# Reading a nanobody interface with D-aminoacyl-tRNA deacylase

The target is bacterial D-aminoacyl-tRNA deacylase: MKALVQRVSEASVSVNGQIVGQIAAGLLVYVGLEKADQDADLEWLGRKVLGMRVFADEAGKMNLPLGERGLLLVSQFTHTGDLRRGQRPGFDSAMSVSQARIWWPRVISFFQTRHHQVATGEFQADMKVASINDGPATFWLDSYSRTADKSFSASSFDNP

The starting nanobody, numbered sequentially like the target: QVQLVESGGGSVQAGGSLRLSCAASGNVSSLRVMGWFRQGPGKEREGVASILTGSGKTYYTDSVKGRFTISQDNAKNTIYLQMNSLKPEDTAMYFCAGSLIYYEGDIIESLFDYWGRGTQVTVSS

In silico complex, binder last:
Amino acid sequence: MKALVQRVSEASVSVNGQIVGQIAAGLLVYVGLEKADQDADLEWLGRKVLGMRVFADEAGKMNLPLGERGLLLVSQFTHTGDLRRGQRPGFDSAMSVSQARIWWPRVISFFQTRHHQVATGEFQADMKVASINDGPATFWLDSYSRTADKSFSASSFDNP
Amino acid sequence: QVQLVESGGGSVQAGGSLRLSCAASGNVSSLRVMGWFRQGPGKEREGVASILTGSGKTYYTDSVKGRFTISQDNAKNTIYLQMNSLKPEDTAMYFCAGSLIYYEGDIIESLFDYWGRGTQVTVSS
């Protein structure tokens, strides 16, 4: 499960010219659902989003978590794009639409049970997302970084 | 899944130099950012330096800029902190840390998942 997280002073999602979700200050989260996703991937990603201390305290230091600020959730499969084989993105790791329809309510429910101010886009809609990235501050989360990459451990470092 | 082991701490006089090492083992290719934190007596832990493992881009807290250098040796799965022109206020426990989250800019403690046990640095006047 992948996420792109932006700290925003405001964000909204529109479908057919109508706002379907909006927040003031908070986090805009683009969630990429993947074929191999399990409950542990959602739990890790969700805890990171809710617990990350990326808001300034009175001293101007990033010491505060989301708190009572807004959380805007947007479903986004293009974060799973693979360009390692050329300039045309491959999406082989992306969850199928039928599975994503089951998973997306679980993602929403995870956050709604743990945070008061949760807004969402519309699943599979032609969404227009507007935001002011406040920083800018942008974070890339990949739940498979916790458990991966037996294929890379020997080749990614020049270890004998 | 990742273990971090610091070394190279010790006692030096003001104006001296030390080089800290942090050896990473386990699933080290998962780390997006590595860095150094420190905690002085009676103080909160603070970020010192970080490095993006992919690009080698570095970031420093203002109090160490021009004196400290973070570097990496991918062949040894190791990061270093070269500390020059040491001051008594640099006295602290120094921690190596690793993050699964890609982020550029400020050194944010809450984003780091893996921590070493620390190595003591003492700078006498």

All structures and binding changes here are computed rather than measured, reflecting how a model judges each variant's interface.

## Round 1: L111Y

What happens when leucine 111 in the binder's CDR3 becomes tyrosine?

Prediction: The modelled interaction gets weaker. L111 rests against target M52 and F139, whereas the variant has no reliable pose. This greasy patch may not accommodate a larger ring with a polar tip. The starting design remains the incumbent, the best so far.

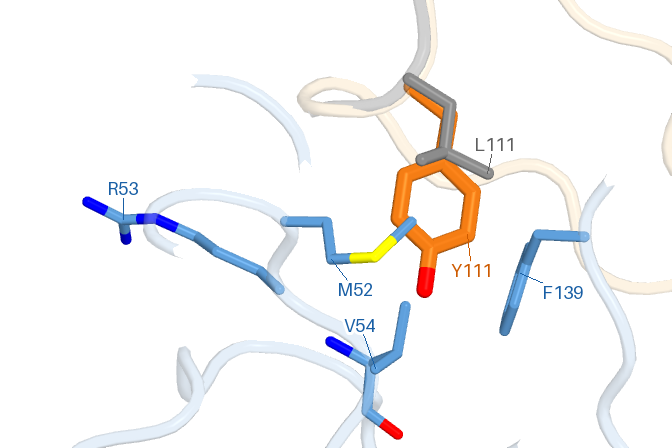
L111Y by target M52, R53, V54 and F139, with the old side chain gray, the new one orange and target residues blue. These views use one predicted model apiece and draw its polar contacts as dashes; the text goes by what most predictions agree on, which may be fewer bonds.

## Round 2: N27K and S110E

How does the binder respond to a lysine in CDR1 and a glutamate in CDR3?

Prediction: The pair is computed to be unfavorable and is dropped. N27 only grazes the target around S145, while S110 packs against target R53 and hydrogen-bonds to its backbone. Glutamate might seem a natural partner for arginine, but no dependable pose emerges, and either substitution could be responsible.

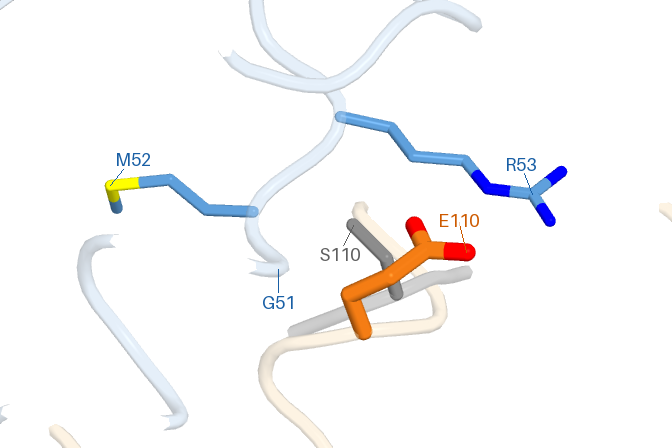
S110E by target G51, M52 and R53.

## Round 3: S29T and L111Q

What about threonine in CDR1 together with glutamine in CDR3?

Prediction: This combination is expected to reduce affinity, so the incumbent stays. S29 merely brushes target S156, and the variant's placement is uncertain. Putting a polar amide where L111 meets target M52 and F139 is a plausible cost, though S29T may contribute.

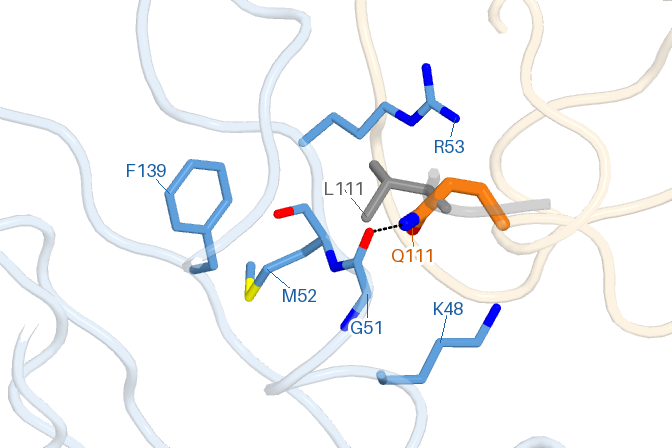
L111Q by target M52, R53 and F139.

## Round 4: Y102G and Y103F

Two neighboring CDR3 tyrosines become glycine and phenylalanine: what follows?

Prediction: The modelled interaction gets stronger, and this variant becomes the incumbent. G102 keeps the backbone-to-backbone hydrogen bond with target W140, which needs no side chain, and F103 packs on target F139 as tyrosine did. The pose shifts, bringing binder N27 against target A148 and binder framework residue E44 into a salt bridge with target K61. Shedding bulk may let the loop settle differently, but neither substitution is tested alone.

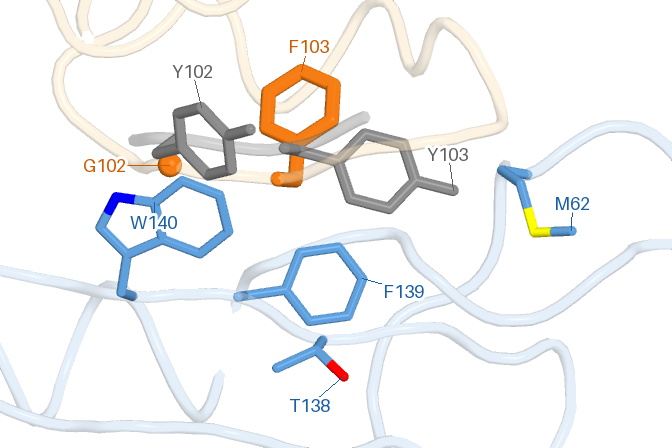
Y102G and Y103F by target T138, F139 and W140.

## Round 5: S110K

What does a positive charge do at CDR3 position 110?

Prediction: Expected affinity is about the same, and the incumbent keeps its place. In a shifted pose, lysine still packs on target R53, but gives up serine's hydrogen bond and brings like charges together. The contacts do not explain why this costs so little.

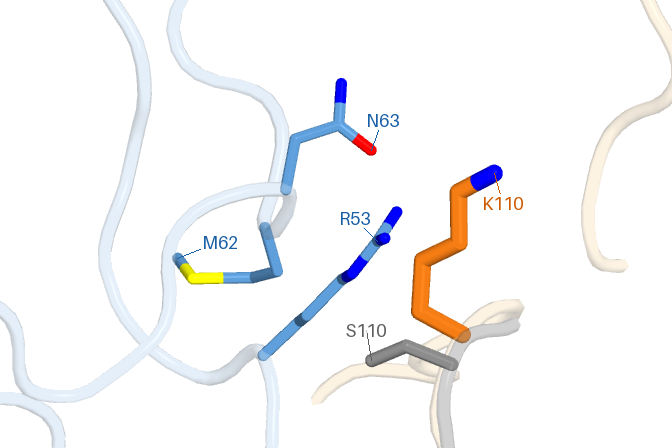
S110K by target R53, M62 and N63.

## Round 6: I101K

And what does lysine do at CDR3 position 101?

Prediction: I101K is computed to be strongly unfavorable and is discarded. Isoleucine lies against target K48 and L141, while the variant finds no convincing pose. Placing a charge against a leucine, close to another lysine, is probably costly.

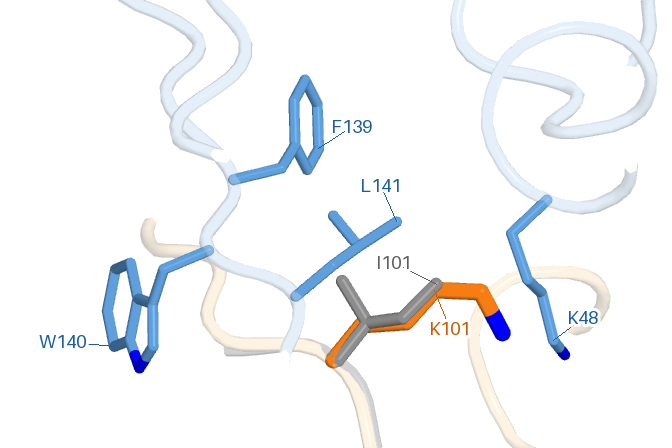
I101K by target K48, F139, W140 and L141.

## Round 7: R32K

Does it matter which basic residue occupies CDR1 position 32?

Prediction: R32K is expected to enhance affinity and is carried forward. Arginine forms a salt bridge with target D142, whereas lysine only skims target W140, D142 and S145. The contacts leave the gain unexplained, a reminder that a design can improve in the model while losing a salt bridge.

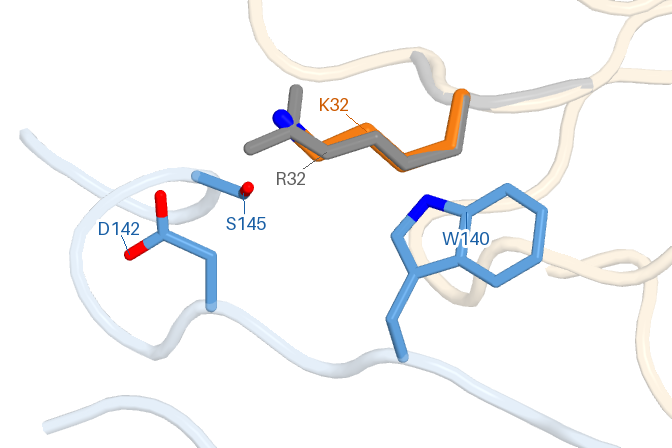
R32K by target W140, D142 and S145.

## Round 8: S30I

How does isoleucine compare with serine at CDR1 position 30?

Prediction: The modelled interaction gets weaker, so serine stays. Both residues pack on target S145, but isoleucine has no hydroxyl, and serine's hydrogen bond to the S145 backbone disappears. Binder N27 loses its bond to that backbone too, suggesting that this spot suits small polar partners.

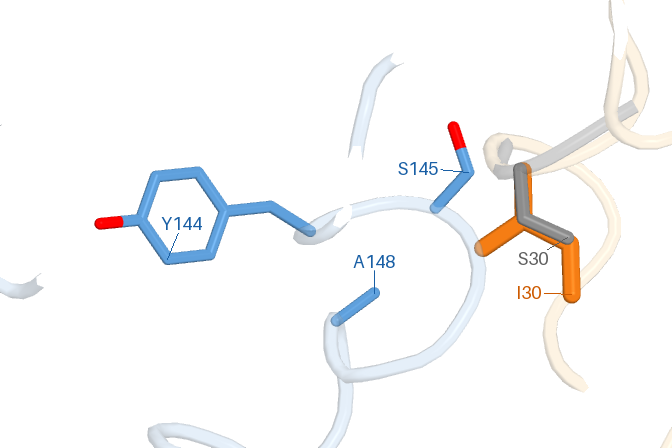
S30I by target Y144, S145 and A148.

## Round 9: I101F

What if CDR3 position 101 stays hydrophobic but becomes aromatic?

Prediction: I101F is expected to reduce affinity sharply and is rejected. In the current incumbent, isoleucine packs on target F139 and L141. Phenylalanine keeps L141 and reaches target K48 and M52, but loses F139. Together with I101K, this suggests that the site needs a compact shape as well as hydrophobicity.

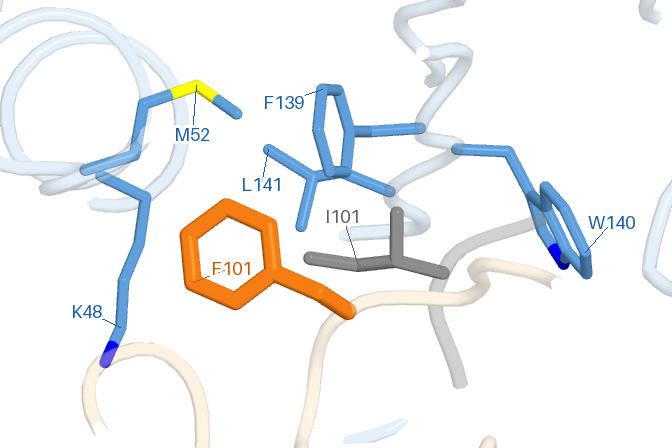
I101F by target K48, M52, F139 and L141.

## Round 10: G102L and L111F

How do two larger hydrophobic residues fare in CDR3?

Prediction: The modelled interaction gets much weaker, and neither is kept. The incumbent bonds G102 to the target W140 backbone and nestles L111 among target M52, V54 and F139. The variant cannot be placed with confidence; crowding at either position could be the cause.

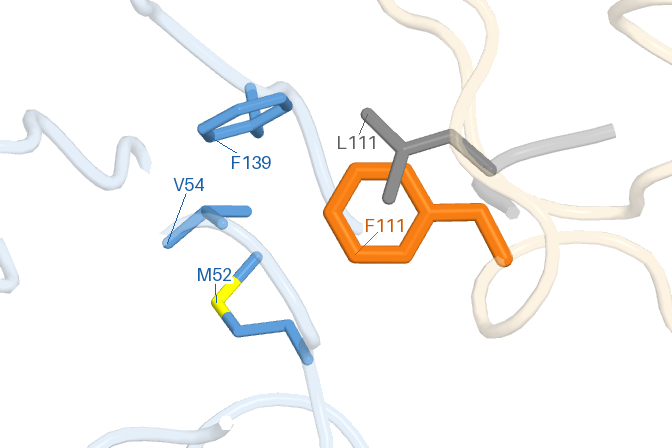
L111F by target M52, V54 and F139.

## Round 11: S55D and F103W

What comes of aspartate in CDR2 alongside tryptophan in CDR3?

Prediction: The pair is computed to be favorable, and both enter the incumbent. Binder position 55 has no lasting target contact before or after. W103 packs on target F139 as phenylalanine did, and its broader ring may cover that surface better, although an indirect effect of S55D cannot be excluded.

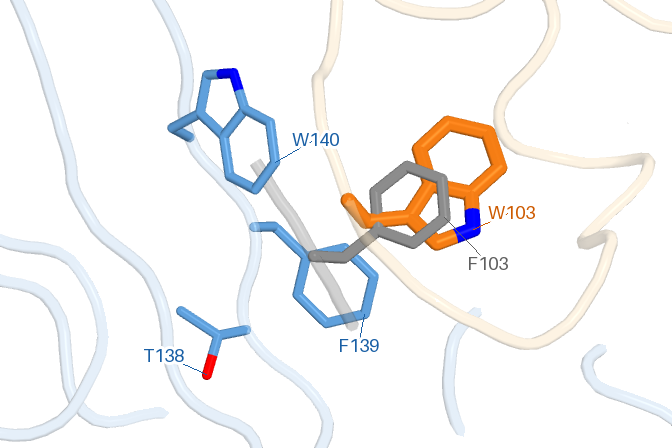
F103W by target T138, F139 and W140.

## Round 12: K32R and G102Y

What happens when CDR1 position 32 and CDR3 position 102 regain their starting residues?

Prediction: The double reversion is expected to reduce affinity and is set aside. Like K32, R32 makes only glancing contact, without its earlier salt bridge. Y102 keeps the backbone bond and adds packing on target W140, but the pose shifts.

Binder N27 gains a hydrogen bond to target A148, and binder L100 reaches target R146. Meanwhile, binder I101 trades target F139 for K48, binder L111 leaves target V54, and the salt bridge to target K61 breaks. These losses may outweigh the gains.

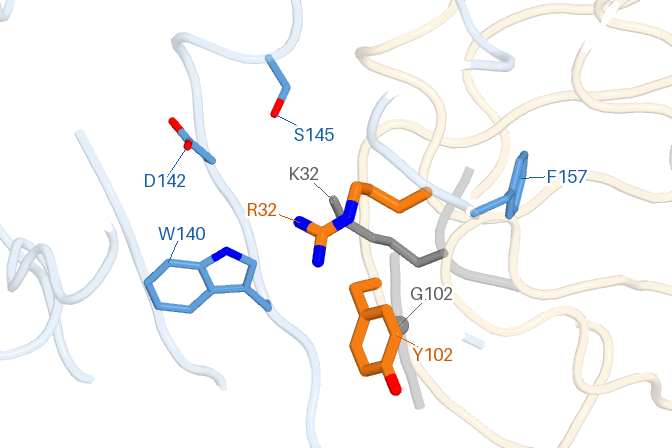
K32R and G102Y by target W140, D142 and S145.

## Round 13: S29T and L100R

What is the effect of threonine in CDR1 with arginine in CDR3?

Prediction: The modelled interaction gets weaker, leaving the incumbent unchanged. T29 loses serine's faint contact with target F157. R100 retains leucine's packing on target W44, adds S145 and R146, and hydrogen-bonds to S145 and the S143 backbone. However, its charge sits near target R146, and binder E44 loses target K61, which may offset the new bonds.

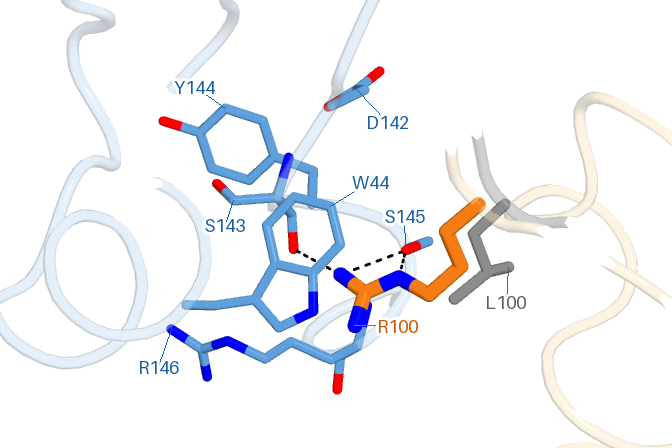
L100R by target W44, S143, S145 and R146.

## Round 14: L111I

Does swapping leucine for its isomer matter at CDR3 position 111?

Prediction: L111I is computed to be highly unfavorable, and leucine stays. Its fit against target M52, V54 and F139 gives way to an uncertain pose. Isoleucine has the same size but branches nearer the backbone, so shape appears decisive, consistent with every other replacement tried here.

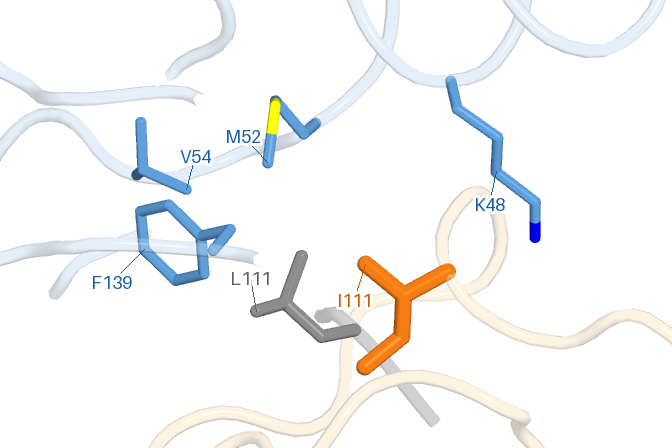
L111I by target M52, V54 and F139.

## Round 15: S29A and L100Y

How does the binder handle alanine in CDR1 and tyrosine in CDR3?

Prediction: These substitutions are expected to reduce affinity and are not retained. A29 loses the light touch on target F157, while Y100 packs on target R146 instead of W44. Leucine may suit W44 better, though both rounds that change L100 also change S29.

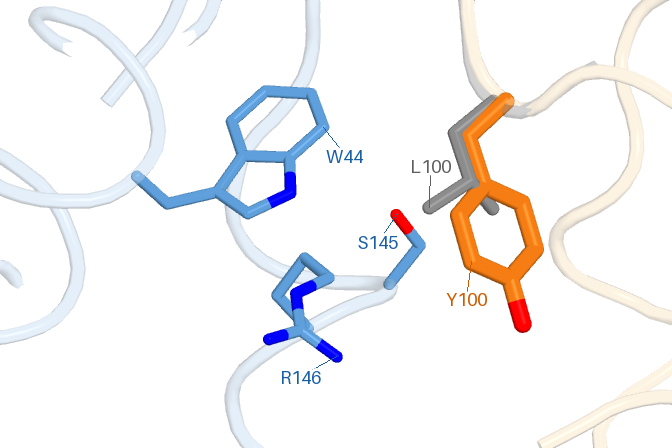
L100Y by target W44, S145 and R146.

## Round 16: G102N and E104D

What follows from lengthening one CDR3 side chain and shortening another?

Prediction: The modelled interaction gets far weaker, and the incumbent stands. N102 keeps the backbone bond and packs on target W140. The shorter D104 loses glutamate's packing on W140 and just brushes target T138.

Binder N27 swaps its bond to target S145 for packing on A148. As in round 12, binder I101 exchanges target F139 for K48 and binder L111 loses target V54, hinting that a side chain at 102 displaces the loop.

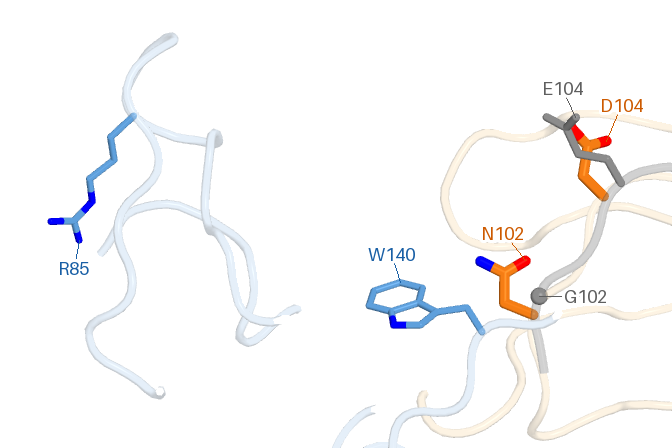
G102N and E104D by target R85 and W140.

## Round 17: G102Y and D106Y

What do two added tyrosines do in CDR3?

Prediction: Together they are computed to be unfavorable and are dropped. D106 only grazes target M62, whereas Y106 packs on target M62 and A137 and hydrogen-bonds to the P136 backbone. Y102 keeps its backbone bond and packs on target W140.

The pose shifts, and binder L100 gains target S145 and R146. Yet binder I101 again trades target F139 for K48, binder L111 loses target V54, and the K61 salt bridge goes. This recurring pattern points toward position 102, leaving the value of Y106 alone unknown.

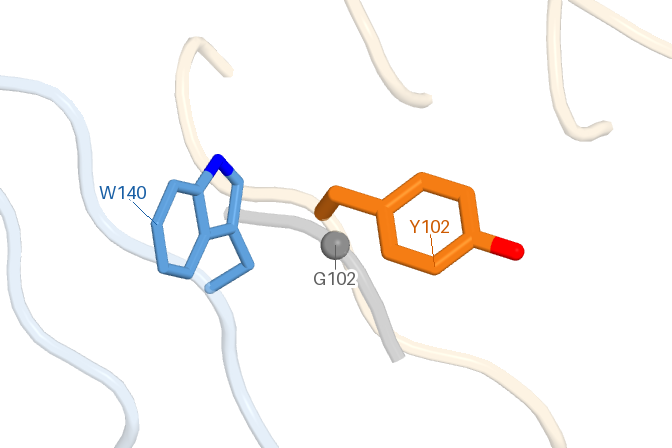
G102Y by target W140.

## Round 18: S29N and D106S

What about asparagine in CDR1 with serine in CDR3?

Prediction: A large reduction in affinity is expected, so the incumbent holds. S29 and D106 only lightly touch target F157 and M62, respectively, yet the variant has no trustworthy pose. Such slight contacts do not explain the loss.

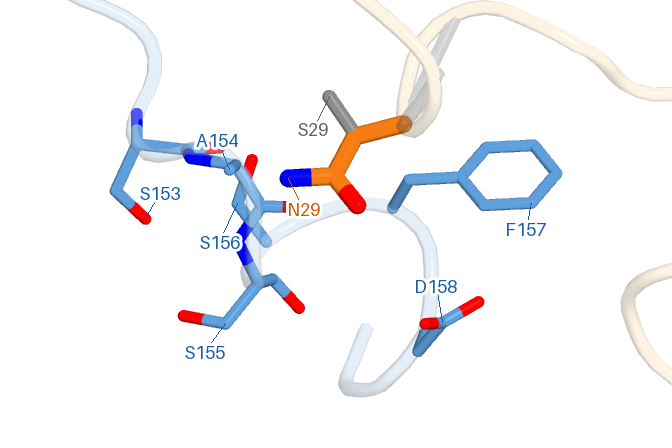
S29N by target S155, S156, F157 and D158.

## The resulting design

The best design is the incumbent from round 11: QVQLVESGGGSVQAGGSLRLSCAASGNVSSLKVMGWFRQGPGKEREGVASILTGDGKTYYTDSVKGRFTISQDNAKNTIYLQMNSLKPEDTAMYFCAGSLIGWEGDIIESLFDYWGRGTQVTVSS

It carries R32K, S55D, Y102G and Y103W. Its modelled interaction is much stronger than the starting design's, and the predicted interface is moderately confident.

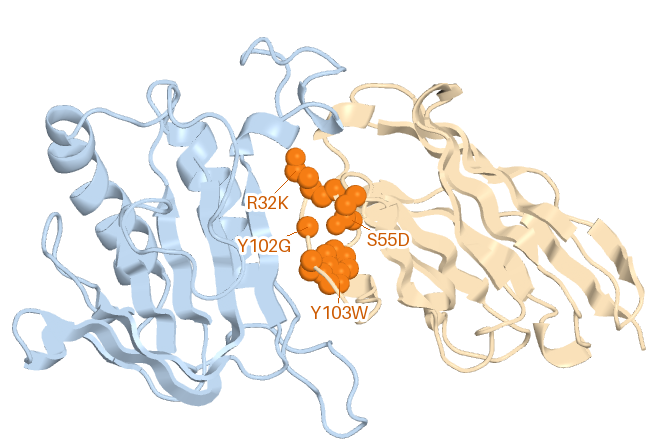
The final complex, with the target pale blue, the binder pale orange and side chains that differ from the start as orange spheres.

## What does this target want from a binder?

The predictions favor closely fitted hydrophobic residues around the target strand bearing F139, W140 and L141. Binder I101 covers target M52, F139 and L141, while binder L111 covers M52, V54 and F139. Binder W103 and I108 also meet F139, and binder L100 rests on the helical target residue W44. At target W140, the favored arrangement is a backbone bond from binder G102, with binder E104 and L52 packing alongside.

Around this core, the predictions favor polar partners: binder N27 and S30 at target S145, and salt bridges from binder D113 to target K48 and binder E44 to target K61. Lysine is preferred to arginine at binder position 32, while position 110, beside target R53, accepts serine or lysine.

They disfavor charge or an aromatic ring at binder position 101, even a conservative change at 111, and isoleucine at 30. Restoring a side chain at 102 also looks costly, though it is only tested alongside other substitutions. Extra contacts do not pay in these models when the hydrophobic core loses its fit.